# Designing a minibinder against a Ferruginibacter DUF4174 protein

The target is a DUF4174 domain-containing protein from Ferruginibacter sp. Its binding site combines a largely hydrophobic stretch near the N-terminus with a patch of helix, strand and loop that mixes polar and nonpolar side chains.

Target sequence: MNQMIFFSTMIVCLSGIVSSDTDKRQLLLFTQNKDTGLAEKQLAIWTEAQAEMQERDLTITVIAGNELLYKKYKVDSQTDFTVILLGKDGIEKLRTQNLLTANKLFALIDAMPMRRQEMRKKEKNQ

Starting minibinder, 66 residues: SEEEREQYIEGLIQRLFEAIEEGDRKKQEKLLKEIEREMRESGLFSEDQIESIMRFLKRLMKAFSQ

At the start, binder helix 1 lies along the target from Phe6 to Ser15, while binder helix 3 reaches target residues including Asn33, Glu40, Val62 and Gly65. The structures and effects on binding described here are presumably sensible estimates from computation, and none has been measured. Each variant is made from, and compared with, the best design so far, called the parent sequence.

## 1. What does Q49A do in helix 3?

It makes the design a far better predicted binder. Binder Gln49 hydrogen bonds to the backbone of target Gly65, whereas alanine simply rests against that residue. In helix 1, binder Glu10 moves its hydrogen bond from the backbone of target Cys13 to that of Leu14. Binder Ile9 and Glu10 now lie against this leucine as Glu6 leaves it, and binder Ile13 loses target Ile11.

A small side chain may fit more easily beside the glycine and let the whole binder settle differently. Q49A is carried forward.

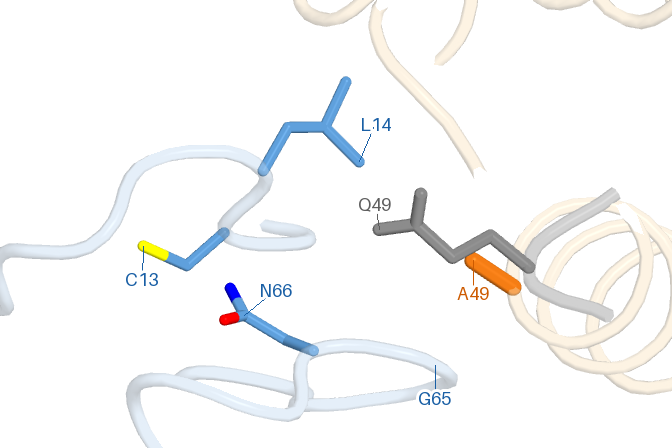
Q49A is shown with the old side chain in gray, the new one in orange, and target Cys13, Leu14, Gly65 and Asn66 in blue. Only one of the repeated predictions is pictured each time, with dashes for its possible hydrogen bonds; the text counts only contacts that most of the models share.

## 2. How does R55E/F56Y/R59E fare?

This variant is a far poorer predicted binder and is dropped. In the parent sequence, binder Arg55 touches target Asn33, binder Phe56 sits among target Thr31, Ala39, Leu43 and Val62, and binder Arg59 forms a salt bridge with target Asp35 while touching Glu40.

The variant cannot be placed reliably on the target, so its contacts are unknown. The glutamates may be repelled by the acidic patch, and the tyrosine hydroxyl may suit its mostly nonpolar surroundings poorly, but these effects cannot be separated.

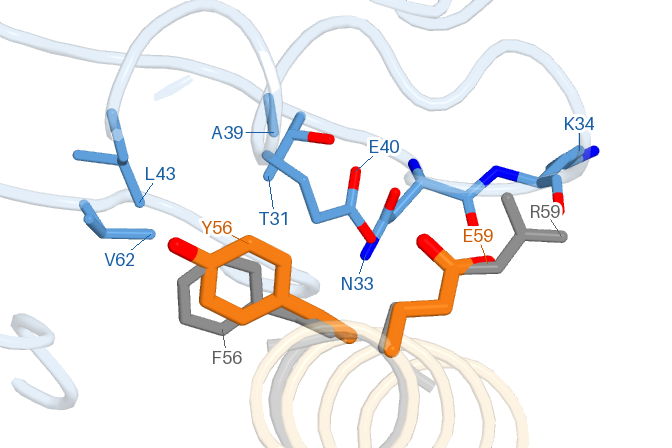
F56Y and R59E are shown near target Thr31, Asn33, Glu40, Leu43 and Val62, with the variant overlaid on the parent's pose.

## 3. What comes of E10D/F17Y/F45L?

The result is a much poorer predicted binder, so the parent sequence stands. Binder Asp10, a carbon shorter than glutamate, loses the hydrogen bond to the target Leu14 backbone and only grazes target Ile11 and Val12. Binder Tyr17 does not hold the contacts that phenylalanine makes with target Phe7, Met10 and Val12, and binder Gln14 loses its hydrogen bond to the target Met10 backbone.

In the binder's loop, Leu45 still reaches target Leu14. The trouble therefore seems to lie along helix 1, though no single substitution can be blamed.

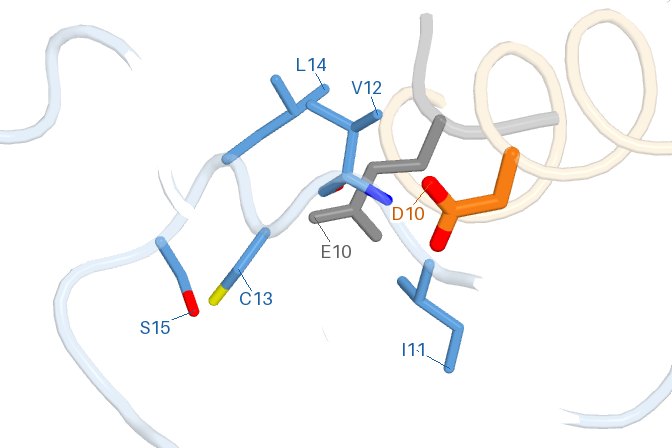
E10D is shown beside the target segment from Ile11 to Ser15.

## 4. Does R55F change anything?

As a predicted binder, this variant is about equal to the parent sequence. Binder Phe55 keeps arginine's contact with target Asn33 and adds Asp35, while binder Glu51 and Ser52 gain hydrogen bonds to that asparagine. However, binder Phe17 loses target Val12 and binder Ala49 loses target Gly65. The gains and losses may cancel, and a positive charge at position 55 appears dispensable. Arg55 stays.

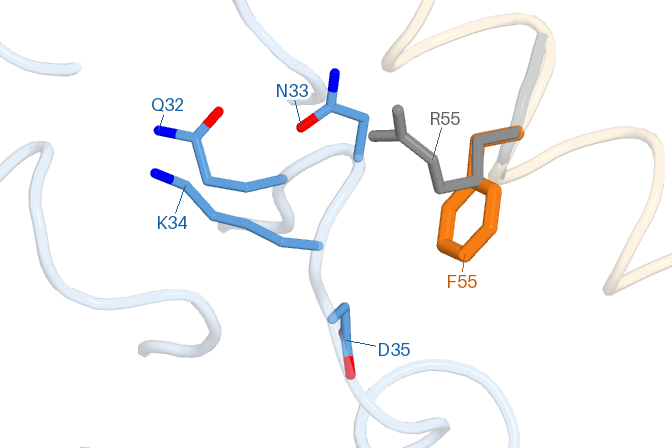
R55F is shown with target Gln32, Asn33, Lys34 and Asp35.

## 5. What is the effect of S52V?

S52V yields a better predicted binder. Binder Ser52, in helix 3, only brushes target Gln32, Ala64 and Gly65, whereas valine sits firmly against them. Nearby, binder Arg55 trades its packing against target Asn33 for a hydrogen bond from its own backbone. Valine's branched, nonpolar side chain probably fills space that serine leaves open. The substitution joins Q49A in the parent sequence.

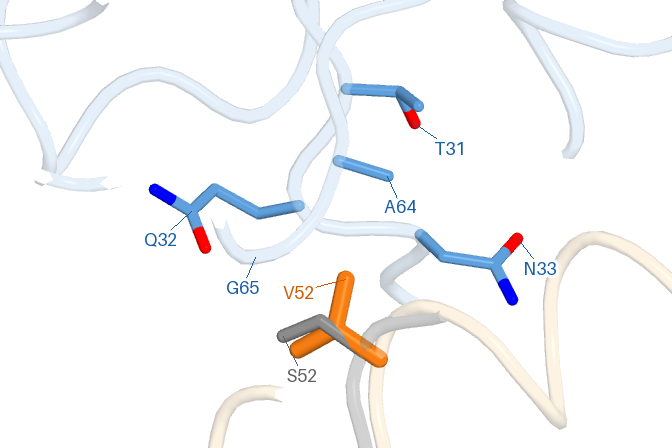
S52V is shown among target Thr31, Gln32, Asn33, Ala64 and Gly65.

## 6. Does Q7K matter in helix 1?

The variant is neither a better nor a poorer predicted binder. Neither glutamine nor lysine at binder position 7 makes lasting contact with the target, so the added charge presumably has nothing to act on. Gln7 is retained.

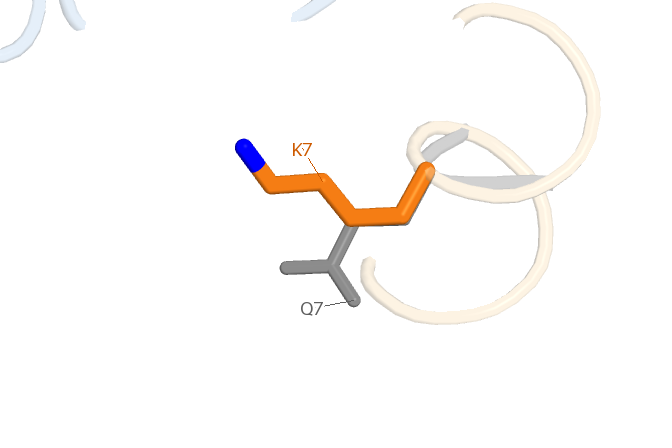
Q7K is shown on the binder, with no target residue near enough to draw.

## 7. What happens with E6L/F17I/A63Y?

Together these substitutions make a better predicted binder. Binder Leu6 keeps glutamate's contact with target Ser15 and adds Leu14. Binder Ile17 holds target Phe7 and Met10 but gives up Val12. Near the end of helix 3, binder Tyr63 spans target Glu40 and Ala44, where alanine reaches only Glu40.

Elsewhere, binder Ile13 gains target Leu14, binder Phe56 gains target Thr31, and binder Val52 loses target Gln32. Binder Arg55 returns from hydrogen bonding to packing against target Asn33. Fuller cover of target Leu14 and a longer reach along the target helix are both plausible explanations. All three substitutions are carried forward.

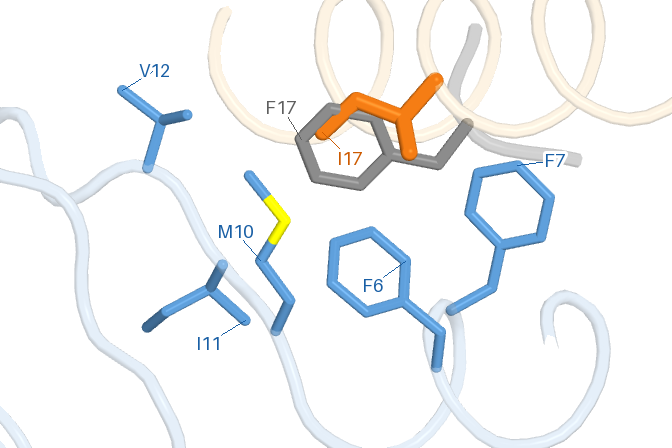
F17I is shown with target Phe6, Phe7, Met10, Ile11 and Val12.

## 8. Where does E21R/I53T/R59A lead?

It leads to a far poorer predicted binder, which is set aside. Binder Glu21 lies against target Met4 and Phe7, but arginine there finds no stable partner. Binder Thr53 loses isoleucine's contact with target Ala64 and only skims Leu14. Binder Ala59 still touches target Glu40, but lacks arginine's salt bridges to target Asp35 and Glu40 and its hydrogen bond to Thr31.

The binder also shifts, and its Phe64 leaves target Leu43 and Ala44. Lost charge pairing is a likely contributor, although either other substitution could matter as much.

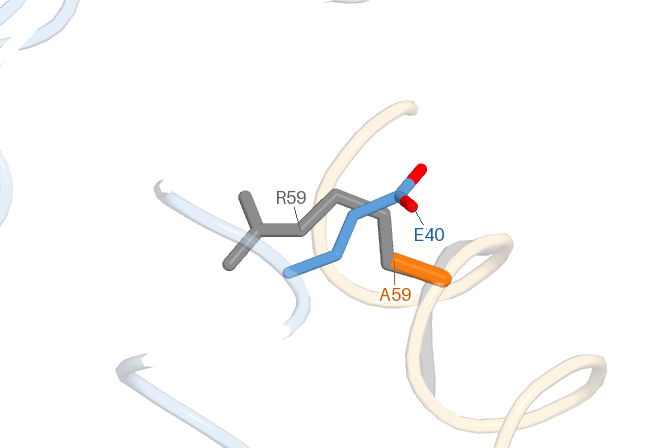
R59A is shown near target Glu40, with the parent binder overlaid on the variant's pose.

## 9. How does Q14M compare?

It is a comparable predicted binder and is not adopted. In this parent sequence, binder Gln14 makes only glancing contact with target Phe7, Met10 and Ile11, and methionine merely brushes Ile11. The position seems too peripheral for a more hydrophobic side chain to help.

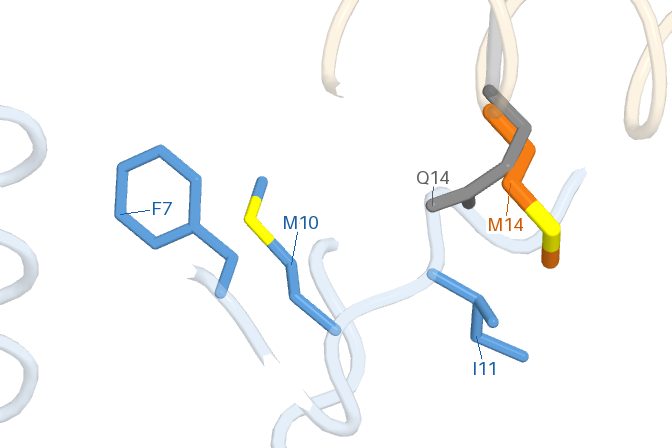
Q14M is shown alongside target Phe7, Met10 and Ile11.

## 10. What does the charge reversal E18R bring?

The design remains about as good a predicted binder as before. Binder position 18, in helix 1, has no persistent target contact with either charge, which probably explains the indifference. Binder Gln14 does settle against target Ile11, without evident benefit. The parent sequence keeps Glu18.

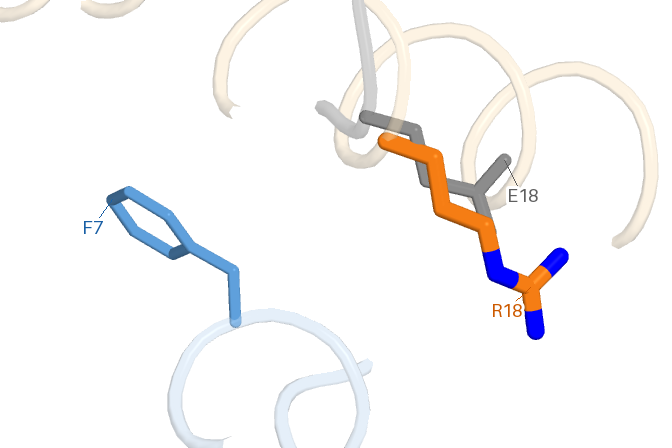
E18R is shown with target Phe7.

## 11. What follows from I17T?

This variant is much the same as a predicted binder. The smaller, more polar threonine at binder position 17 keeps isoleucine's contact with target Phe7 but loses Met10. The methionine contact appears to contribute little by itself. Ile17 stays in place.

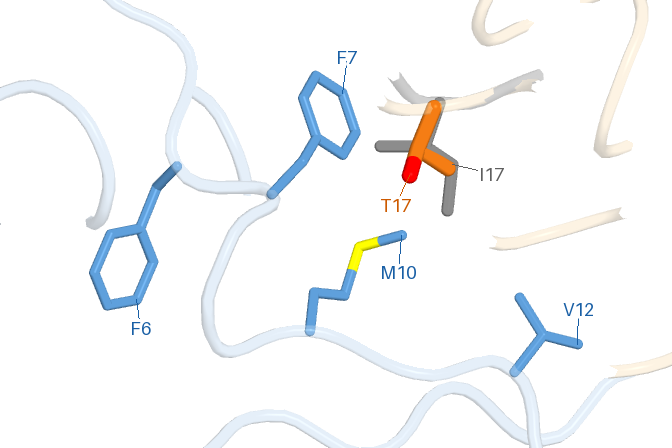
I17T is shown beside target Phe6, Phe7, Met10 and Val12.

## 12. And what about I17V?

Valine also gives an equivalent predicted binder, and is not kept. Binder Val17 holds target Met10 and loses Phe7, the reverse of threonine. Taken together, the two variants suggest that a smaller beta-branched residue can give up either contact here at little cost.

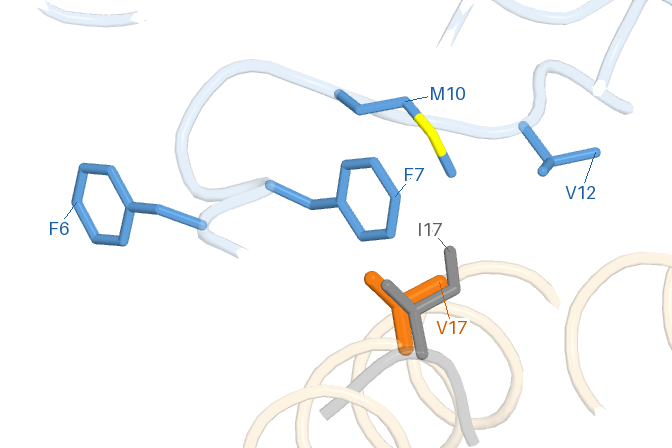
I17V is shown beside target Phe6, Phe7, Met10 and Val12.

## 13. How does E18K/F56I/Y63K turn out?

A far poorer predicted binder results, and the parent sequence is unchanged. Binder Lys18, like glutamate, stays clear of the target. Binder Phe56 rests on target Thr31 and Val62, which isoleucine hardly reaches, and binder Lys63 keeps target Ala44 but loses Glu40 despite its opposite charge.

Binder Leu6, Ile17 and Val52 lose target Ser15, Met10 and Gly65, respectively, while binder Gln14, Val52 and Leu60 gain target Ile11, Gln32 and Phe7. Removing two broad aromatic rings from helix 3 is the likeliest cause, though the share of each is unknown.

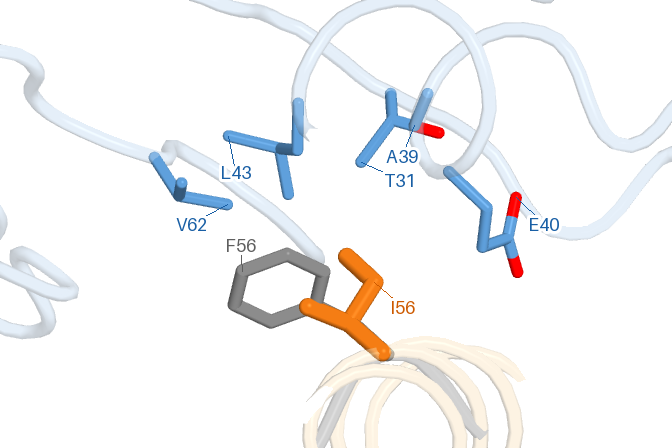
F56I is shown among target Thr31, Ala39, Glu40, Leu43 and Val62, with the parent binder overlaid on the variant's pose.

## 14. What does E10L/I17K/I53V do?

The combination is a poorer predicted binder and is discarded. Binder Leu10 still touches target Leu14, but its side chain cannot hydrogen bond to the backbone. Binder Lys17 exchanges target Phe7 for Phe6 and adds a hydrogen bond to the backbone of Met10. Binder Val53, shorter than isoleucine, has only a faint hold on target Ala64.

Binder Leu6, Ile13 and Ala49 also lose target Ser15, Leu14 and Gly65, respectively. Either the missing hydrogen bond or the looser packing could account for the decline.

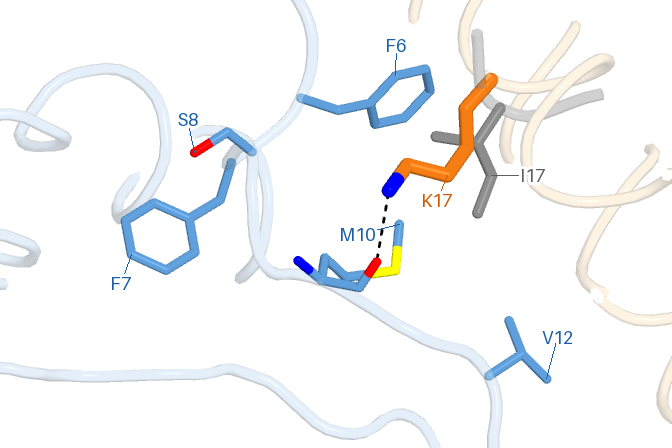
I17K is shown with target Phe6, Phe7, Ser8, Met10 and Val12.

## 15. What does E10I do by itself?

Alone, it makes a poorer predicted binder. Binder Ile10 lies against target Leu14 without glutamate's hydrogen bond to its backbone, and binder Leu6 again loses target Ser15. Aspartate, leucine and isoleucine at position 10 all lack that bond, and all occur in poorer predicted binders. This suggests that glutamate's reach and polar tip both matter, and Glu10 is retained.

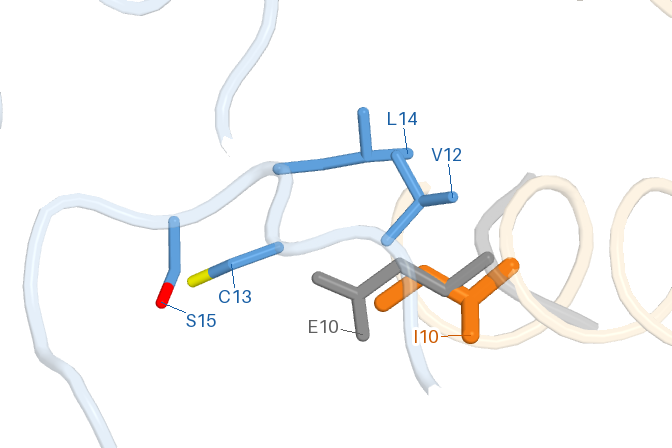
E10I is shown next to target Val12, Cys13, Leu14 and Ser15.

## 16. What is the effect of Y63F?

The variant is a predicted binder on a par with the parent sequence. Binder Phe63 keeps target Glu40 and Ala44 and adds Lys41, while binder Arg59 gains a hydrogen bond to the target Gln32 backbone. These additions bring no clear advantage, but the tyrosine hydroxyl appears unnecessary. Tyr63 remains.

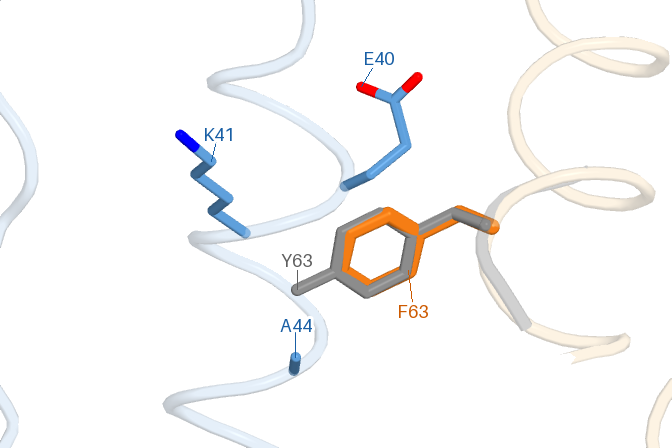
Y63F is shown against target Glu40, Lys41 and Ala44.

## 17. How does Y63I fare?

With isoleucine, the design is a poorer predicted binder, so tyrosine stays. Binder Ile63 touches target Glu40 but no longer Ala44. Binder Phe56 also loses target Thr31, and binder Arg59 loses its salt bridge to target Asp35. New contacts from binder Gln14, Glu51 and Val52 to target Ile11, Asn33 and Gln32, respectively, do not compensate. Since phenylalanine is tolerated, an aromatic ring probably helps by spanning the target helix and steadying the neighboring contacts.

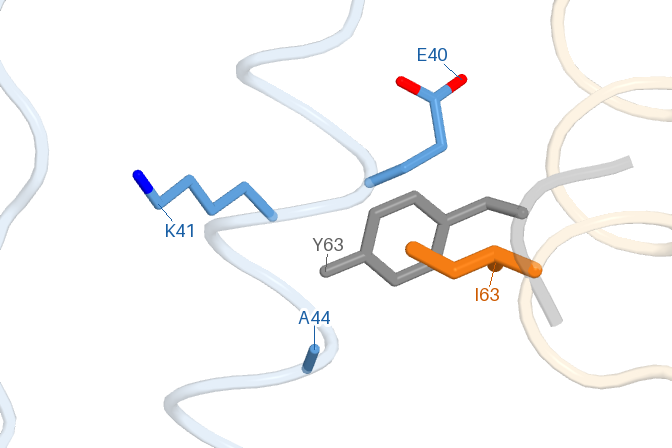
Y63I is shown against target Glu40, Lys41 and Ala44.

## What does this target want from a binder?

The best design is variant 7, which carries E6L/F17I/Q49A/S52V/A63Y. It is a far better predicted binder than the starting design, and its interface is modelled with confidence.

Final sequence: SEEERLQYIEGLIQRLIEAIEEGDRKKQEKLLKEIEREMRESGLFSEDAIEVIMRFLKRLMKYFSQ

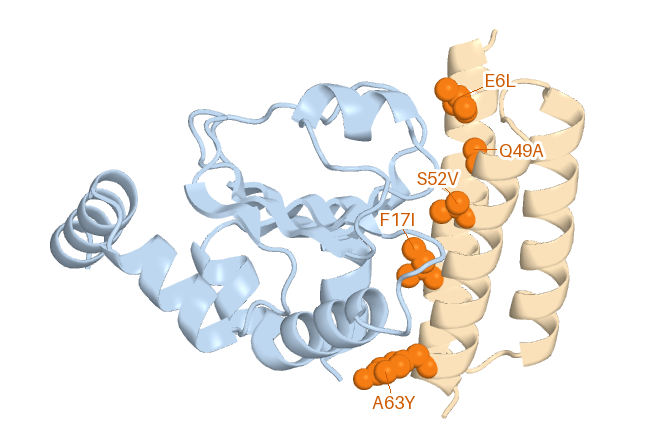
The final complex shows the target in pale blue, the binder in pale orange, and side chains that differ from the start as orange spheres.

Along helix 1, the predictions favor nonpolar cover for target Leu14, supplied by binder Leu6, Ile9 and Ile13 together with Phe45 from the loop. They also favor glutamate at binder position 10, where it hydrogen bonds to that leucine's backbone. Binder position 17, facing target Phe7 and Met10, accepts isoleucine, valine or threonine.

Along helix 3, they favor a small alanine at binder position 49 and a compact, nonpolar valine at 52, beside the target loop at Ala64 and Gly65. At position 63 they favor an aromatic ring spanning target Glu40 and Ala44. Keeping binder Ile53 on target Ala64, binder Phe56 on target Thr31 and Val62, and binder Arg59 paired with target Asp35 and Glu40 also looks favorable, although these positions change only in combined variants.

Single substitutions at binder positions 7, 14, 18 and 55 make little predicted difference. The predictions argue against a hydrophobic replacement for binder Glu10 or loss of the ring at 63 and, less directly, against shortening Glu10, replacing Phe56, or removing the positive charge that faces the target's acidic patch.